Scientist: The target is a leucine-rich repeat-containing N-terminal plant-type domain-containing protein from Saliceae.

Target sequence: MSSWNDSIHFCNWVGVSCSLSNGRVVTLNLESQNLVGSIPPSIGNLTYLTGINLLNNSFHGELPEELGRLSRLQHFNVTFNFFGGRIPTNITHCTELTVLSVGGNKLPGEIPHQISSLTKLVFLNLGDFDSS

Starting nanobody, numbered sequentially: QVQLVESGGGLVQAGGSLRLSCTASGRTDDPSFYAWFRQAPGKEREFLATVAWSNGRTYYMDSVKGRFTISRDKGKNTVYLQMDSLKPEDTAVYYCTALRFRGGPKIYWGQGTQVTVSS

Modelled complex:
């Protein structure tokens, strides 16, 4: 009961979806929840993540390099937050990415030139902070 | 499956205006946002603007800011791109896209609509 409930507890949180086959977190959908905070480096431990959607919140801080551990990640959308710093170069390790959308943040506009290695990208919004 | 149908493209003289529409049909849950892209001959597909579906918040690339306006009408399940002060350099196929996240992340693209701006 307690160990099973602990596993189901995460999967029952608003915005968290888990795989039915292995119980691991596969998507994080927290769009428009009036959230304030940062993305912790421990995000990189959720290696079954295929999608992260934090659209339209008040997140701040830097995008952690540990995002690069998410080798299954297909969708990363943090548009309309207050993230700063640079886009981490390790994001190019997420070779399954099809959506990378970071516009509408406080990023300095520096684009890792390695982004061109992400050949599956079909939706790319890197933004520029002088336009937001 | 969701289908996005663009309309409103065509031939226009430089300095003119066009309004593109993109209507979602089929099984549609509300998307996270819509965006417009364009692709000129021989060039990569270029992101132009996005609108968040829930609250209408917009973001524009510098190349179109001040000339193009993205908007949405939730009642008609439609997103628009108002294009003013058109230049020959705006000649391209314009694509509507929707990002839906609920039920797993999915990207939907329209067939594209041609915009040709003559000098």
């Amino acid at each position: 009961m307690s160990s099973w409930n602990d596993s189901i507890h995460f999967c029952n949180w608003v915005g968290v979806s888990c795989s039915l086959s292995n119980g691991r977190v596969v998507t994080l959908n927290l769009e428009s929840q009036n959230l304030v905070g940062s993305i912790p480096p421990s995000i990189g431990n959720l290696t079954y993540l295929t999608g992260i959607n934090l659209l339209n919140n008040s997140f701040h801080g830097e995008l952690p390099e540990e995002l690069g551990r998410l080798s299954r990640l297909q969708h990363f959308n943090v548009t309309f937050n207050f993230f700063g710093g640079r886009i981490p170069t390790n994001i190019t390790h997420c070779t399954e990415l099809t959506v990378l959308s970071v516009g509408g943040n406080k990023l300095p506009g520096e684009i890792p030139h390695q982004i061109s290695s992400l050949t599956k990208l079909v939706f790319l919004n890197l933004g520029d902070f002088d336009s937001s | 499956q969701v289908q996005l149908v663009e309309s409103g493209g065509g031939l226009v003289q430089a300095g003119g205006s066009l309004r593109l529409s993109c209507t979602a049909s089929g099984r549609t849950d509300d998307p996270s946002f819509y965006a417009w892209f364009r692709q000129a001959p021989g060039k990569e597909r270029e992101f132009l603007a996005t609108v968040a579906w829930s609250n209408g918040r917009t973001y524009y690339m510098d190349s179109v800011k001040g000339r193009f306006t993205i908007s949405r009408d939730k009642g008609k399940n439609t997103v628009y791109l108002q294009m003013d002060s058109l230049k020959p350099e705006d000649t391209a196929v314009y694509y509507c896209t929707a990002l839906r996240f609920r039920g797993g992340p999915k990207i939907y693209w329209g067939q594209g609509t041609q915009v040709t701006v003559s000098s």

All structures and binding effects here are computed, not measured.

In the first trial, binder Y59 lies against target F80, G103, G104 and G127 and hydrogen-bonds to the D128 backbone, while binder L99 touches target H75, V99 and F123. Should Y59F with L99P be avoided?

Colleague: Yes, predicted binding drops sharply, with no reliable pose. Phenylalanine lacks tyrosine's hydrogen-bonding hydroxyl, and proline may distort CDR3; either could be responsible.

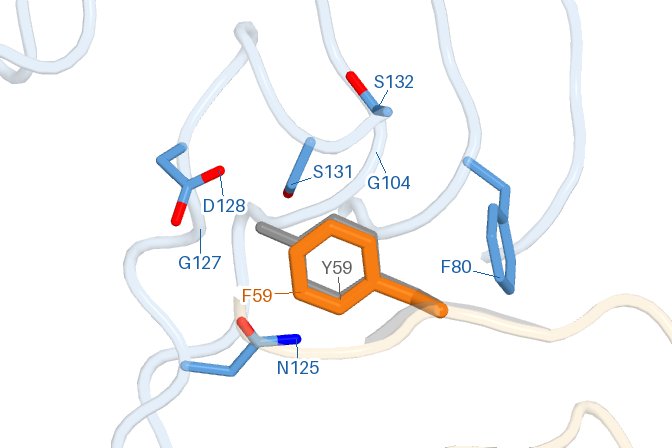
Y59F overlaid on the parent pose near target F80 and D128, with the old side chain gray, the new one orange and target residues blue. In every panel, a dashed line is a polar contact in that particular model; a bond that most other predictions lack is treated as absent in the text.

Scientist: Binder S32 hydrogen-bonds to target E31 and N53. After S32A and L99W, does the binder attach better?

Colleague: No, it is predicted to attach less well. A32 loses those bonds. W99 reaches target N53 and N77 and hydrogen-bonds to H75, but leaves V99 and F123, probably a poor trade.

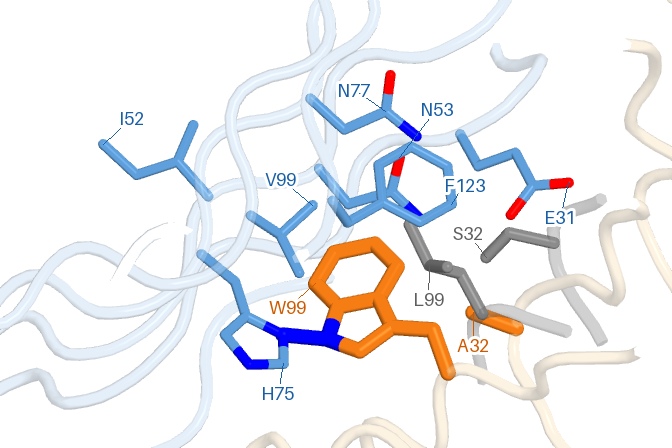
S32A and L99W near target E31, N53, H75 and F123.

Scientist: Binder A52 only grazes target F80, and binder R102 only grazes target N29. Is the A52L, R102S variant likely to gain or lose affinity?

Colleague: Likely to gain, so it becomes the parent sequence. L52 settles against target L55, N56 and F80, plausibly filling space that alanine leaves empty. S102 stays marginal, and binder S32 loses its bond to target N53.

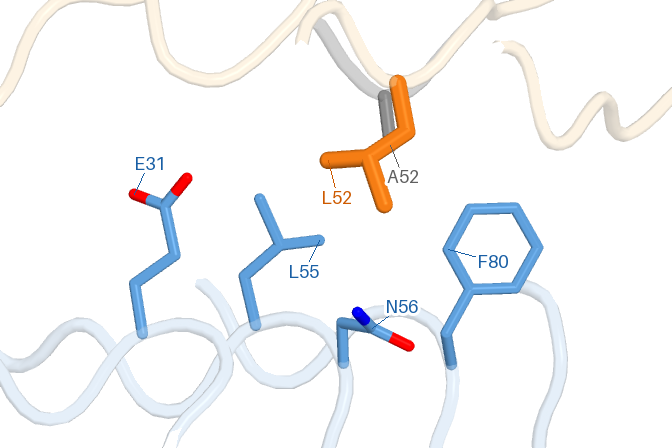
A52L beside target L55, N56 and F80.

Scientist: Would S32N with L52F strengthen the grip? Binder S32 still bonds to target E31, and L52 has its new contacts.

Colleague: No, the modelled grip weakens greatly, and placement becomes uncertain. Phenylalanine may crowd the space leucine fits, or asparagine may spoil the bond.

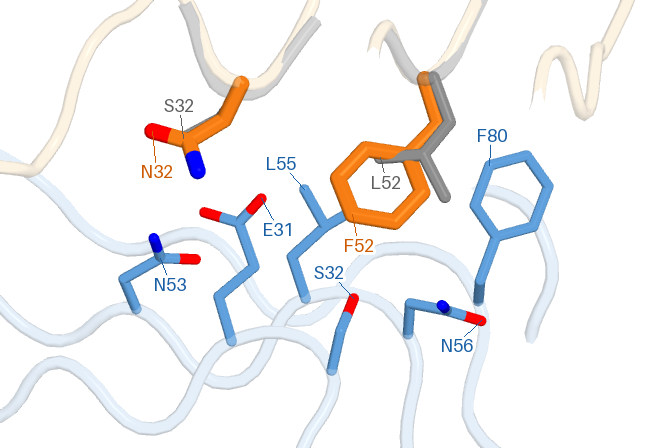
S32N and L52F overlaid on the parent pose near target E31, L55 and F80.

Scientist: Binder R57 and Y59, in CDR2, both rest on target F80. Your verdict on R57D with Y59R: help, hindrance or neither?

Colleague: A large predicted hindrance, leaving no dependable pose. Aspartate is probably too short to cover that ring, and arginine may not reproduce tyrosine's flat packing.

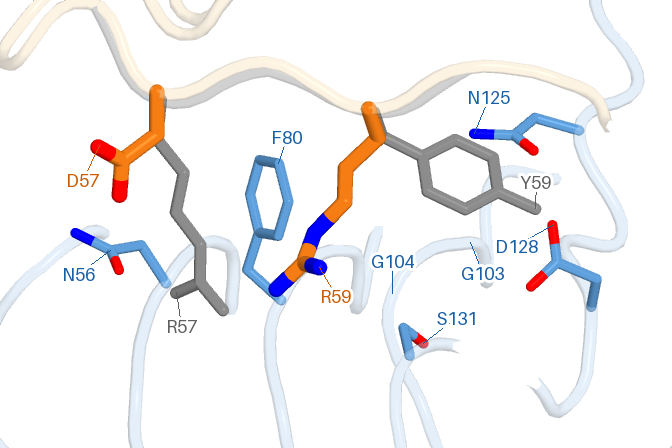
R57D and Y59R overlaid on the parent pose near target F80 and D128.

Scientist: Should R57W with K106R be avoided? R57 leans on target F80, while binder K106 just brushes target H75.

Colleague: Yes, computed binding falls steeply, with no settled pose. K106R is conservative and peripheral, so I suspect the rigid tryptophan fits poorly where a flexible arginine lies.

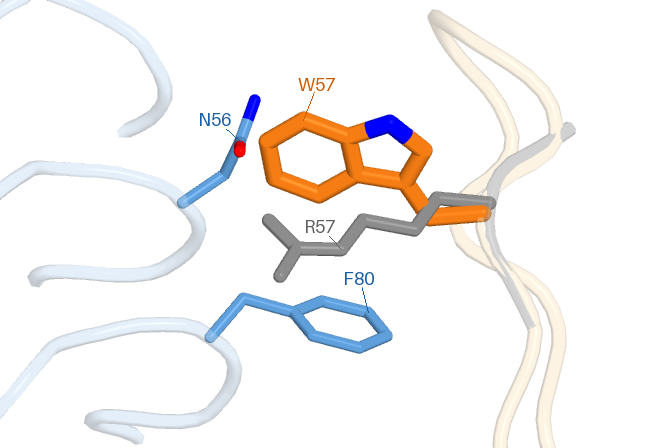
R57W overlaid on the parent pose near target N56 and F80.

Scientist: In CDR3, binder F101 spans target T27, L28, N29, G51, I52, N53 and H75, and binder I107 touches target V99 and F123. Do F101I and I107V improve attachment?

Colleague: No, predicted attachment is far poorer, and the pose is unreliable. Branched isoleucine probably cannot cover those strands as a flat ring does, though both mutations remove bulk.

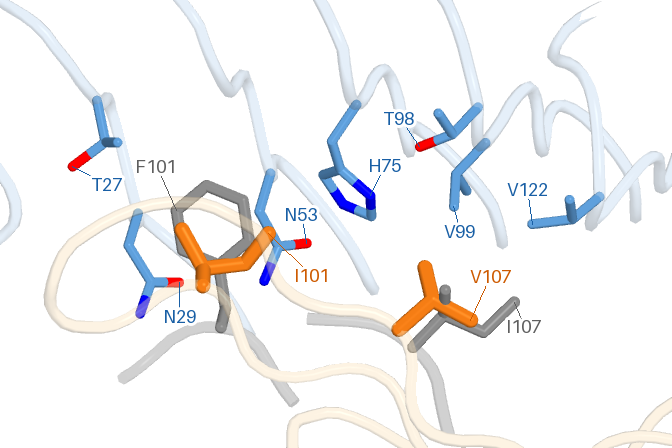
F101I and I107V near target N29, N53, H75 and V99.

Scientist: Assess Y59I with F101L, which replaces the rings on target F80 and on the strands around target N29.

Colleague: Likely to lose much affinity; no convincing pose emerges. Both replacements are hydrophobic, suggesting that hydrophobicity alone is insufficient at one or both sites.

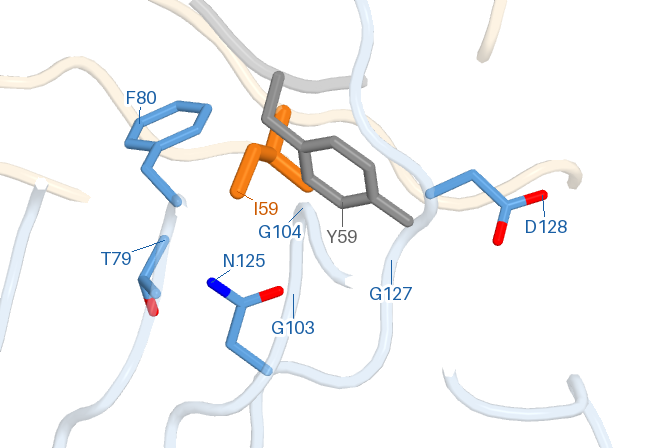
Y59I near target F80, G104 and D128.

Scientist: Binder L52 contacts target L55, N56 and F80, which binder T58 hardly reaches. Would L52S with T58G tighten the grip?

Colleague: No, it is predicted to weaken greatly, without a clear pose. Serine gives up leucine's packing, but the starting design manages with alanine, so serine's polarity or glycine's flexibility may also matter.

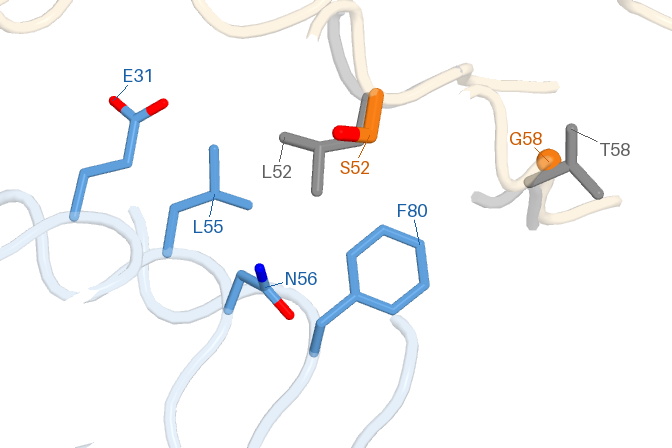
L52S and T58G overlaid on the parent pose near target L55, N56 and F80.

Scientist: In CDR1, binder P31 has no lasting contact, and binder F33 sits against target L55 and F123. What is your verdict on P31I with F33E?

Colleague: A predicted help, and the new parent sequence. E33 hydrogen-bonds to target N77, whose amide may suit a polar partner. I31 makes no consistent contact, though removing proline could relax the loop. Binder I107 also gains target T98.

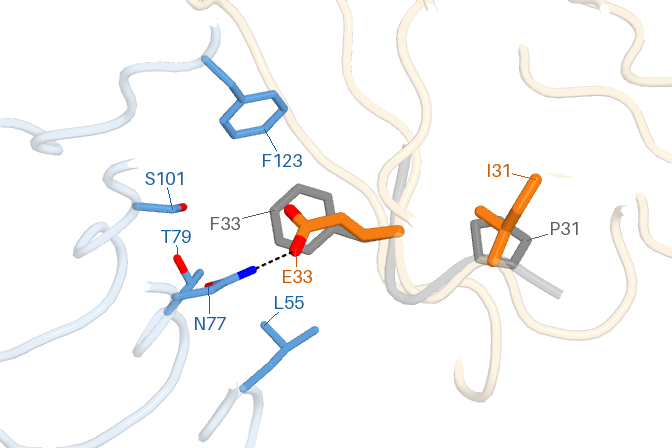
P31I and F33E near target L55, N77 and F123.

Scientist: Binder A35 touches target F123, and F101 still covers the target strands. Should A35W with F101I be avoided?

Colleague: Yes, expected binding plunges, and no pose is trustworthy. Tryptophan may not fit in alanine's space, and F101I again accompanies a large loss.

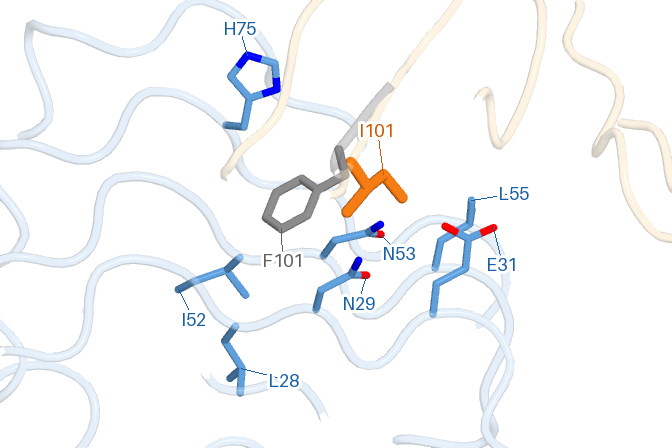
F101I overlaid on the parent pose near target N29, N53 and H75.

Scientist: Binder T97 also touches target F123, and Y59 bonds to the target D128 backbone. After Y59K and T97K, is attachment better?

Colleague: No, it is far worse in the model, with no firm placement. Lysine might seem suited to D128, but Y59K sacrifices the ring, and T97K probably forces a charge against a hydrophobic surface.

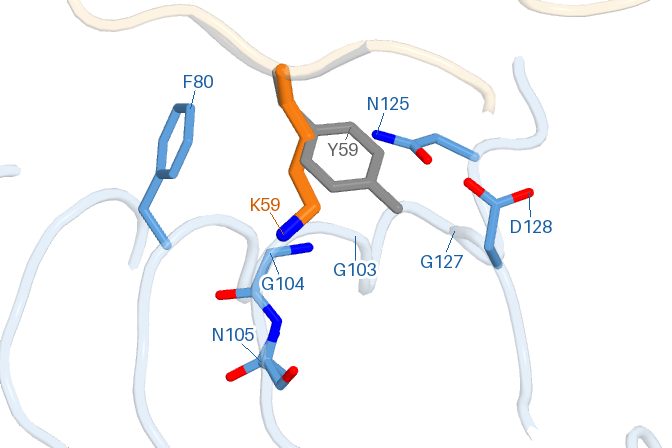
Y59K overlaid on the parent pose near target F80, G104 and D128.

Scientist: Binder S32 now barely reaches target E31 and L55, while R57 touches target F80 and hydrogen-bonds to N56. Does S32R with R57K gain or lose affinity?

Colleague: It likely loses some. R32 forms a salt bridge with target E31, and K57 keeps F80 but loses the N56 bond. An exposed salt bridge often adds little, perhaps too little to compensate.

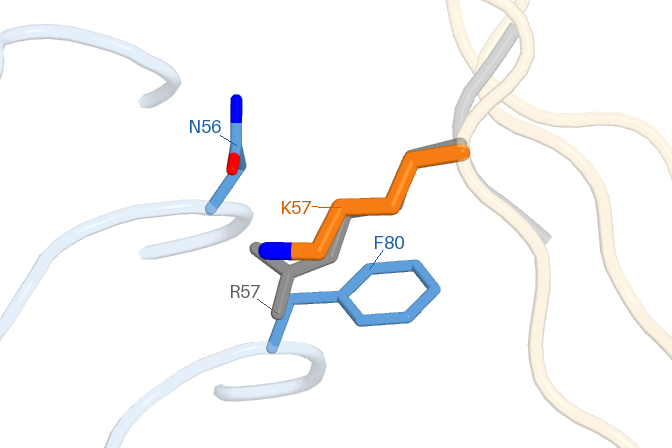
R57K beside target N56 and F80.

Scientist: Binder N55 skims target N56, and binder I107 lies on target T98 and V99. Would N55D with I107W strengthen the grip?

Colleague: No, the predicted grip is much weaker, and the pose is in doubt. Tryptophan may be too bulky there, although the added charge could contribute.

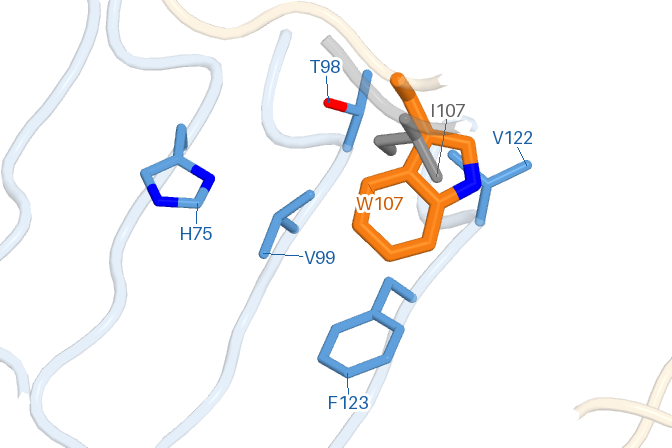
I107W near target T98, V99 and F123.

Scientist: Binder T50 has no persistent contact, and L99 rests on target V99 and F123. Is T50G with L99F a help or a hindrance?

Colleague: A major hindrance in the predictions, with no credible pose. Glycine could loosen the base of CDR2, and phenylalanine may fit leucine's site poorly.

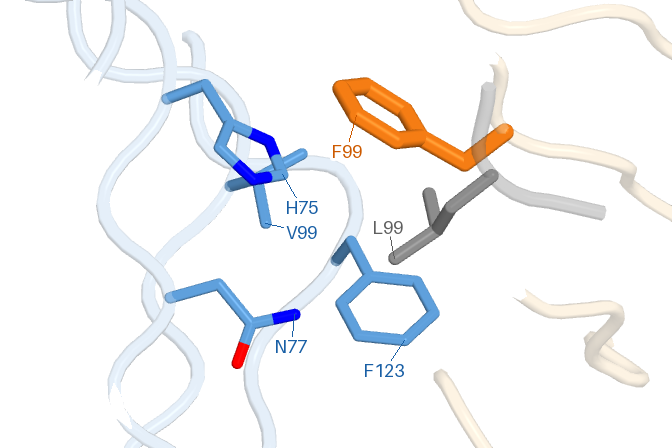
L99F near target N77, V99 and F123.

Scientist: Binder K106 now lacks any regular contact, while I107 touches target T98 and V99. Should K106A with I107V be avoided?

Colleague: No, it boosts predicted binding and becomes the parent sequence. V107 meets target V122 and F123, perhaps fitting that hydrophobic patch better, and binder T50 gains target F80. A106 stays off the target, but may contribute indirectly. This also points to F101I as the likelier cause of the loss in its earlier pairing with I107V.

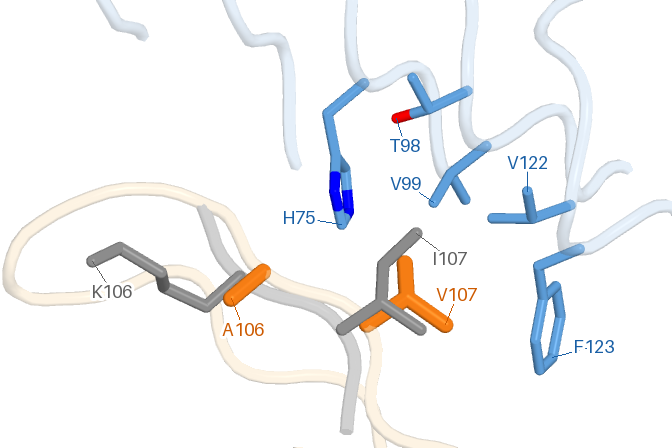
K106A and I107V near target V99, V122 and F123.

Scientist: Binder E33 bonds to target N77, and L99 contacts target V99 and F123. With E33L and L99F, does the binder attach better?

Colleague: No, modelled attachment declines. L33 touches target L55 and F123 but cannot make the hydrogen bond, and F99 trades target F123 for N77. Binder R57 loses its bond to target N56, and F101 loses target H75, suggesting a wider shift.

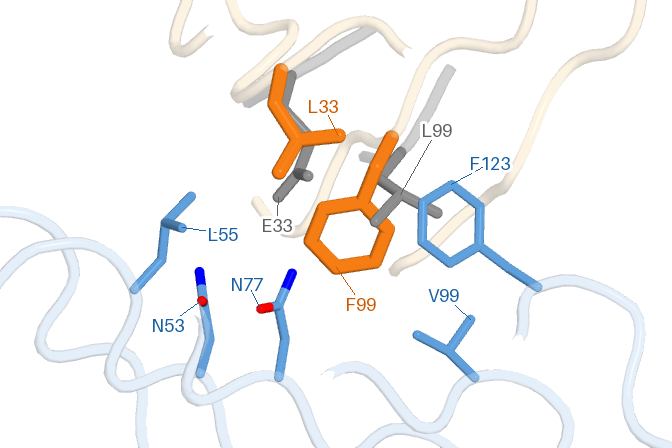
E33L and L99F near target L55, N77 and F123.

Scientist: Assess E33F with L52I. E33 holds target N77, and binder L52 touches target L55 and N56.

Colleague: Likely to lose a great deal of affinity. F33 meets target L55, T79 and F123, and I52 meets L55, N56 and F80, while binder T50 leaves F80. The lost N77 bond may matter, but the contacts don't explain so large a drop.

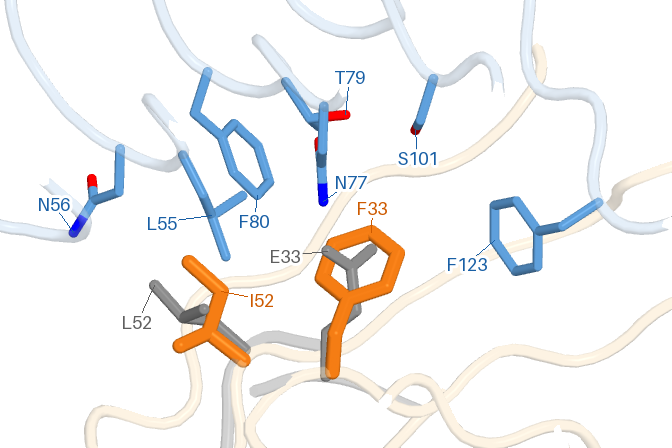
E33F and L52I near target L55, N77, F80 and F123.

Scientist: Which design is best overall?

Colleague: The one carrying P31I, F33E, A52L, R102S, K106A and I107V. Its predicted binding is far better than the starting design's, with a confidently modelled interface.

Final sequence: QVQLVESGGGLVQAGGSLRLSCTASGRTDDISEYAWFRQAPGKEREFLATVLWSNGRTYYMDSVKGRFTISRDKGKNTVYLQMDSLKPEDTAVYYCTALRFSGGPAVYWGQGTQVTVSS

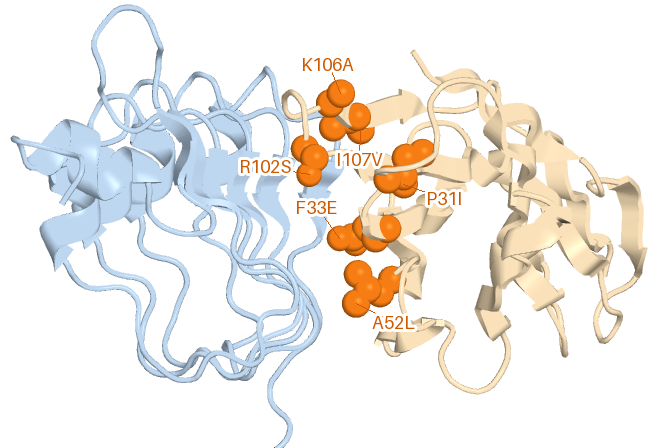
The final complex, with the target pale blue, the binder pale orange and side chains that differ from the start as orange spheres.

Scientist: What does this target want from a binder?

Colleague: Mutations come in pairs, so individual roles are inferred. The predictions favor two aromatic anchors: binder F101 across the target strands around N29 and N53, and binder Y59 against target F80, bonded to the D128 backbone.

They favor modest side chains around target V99, V122 and F123, namely binder A35, T97, L99 and V107, backed by framework F37 and W109. Binder L52 suits target L55 and N56. Polar partners complete the interface: binder E33 for target N77, R57 for N56, S32 for E31 and S102 for N29.

They disfavor replacing either anchor, adding bulk at binder positions 35, 99 or 107, introducing glycine into CDR2, and trading the hydrogen bonds of E33 or R57 for packing alone.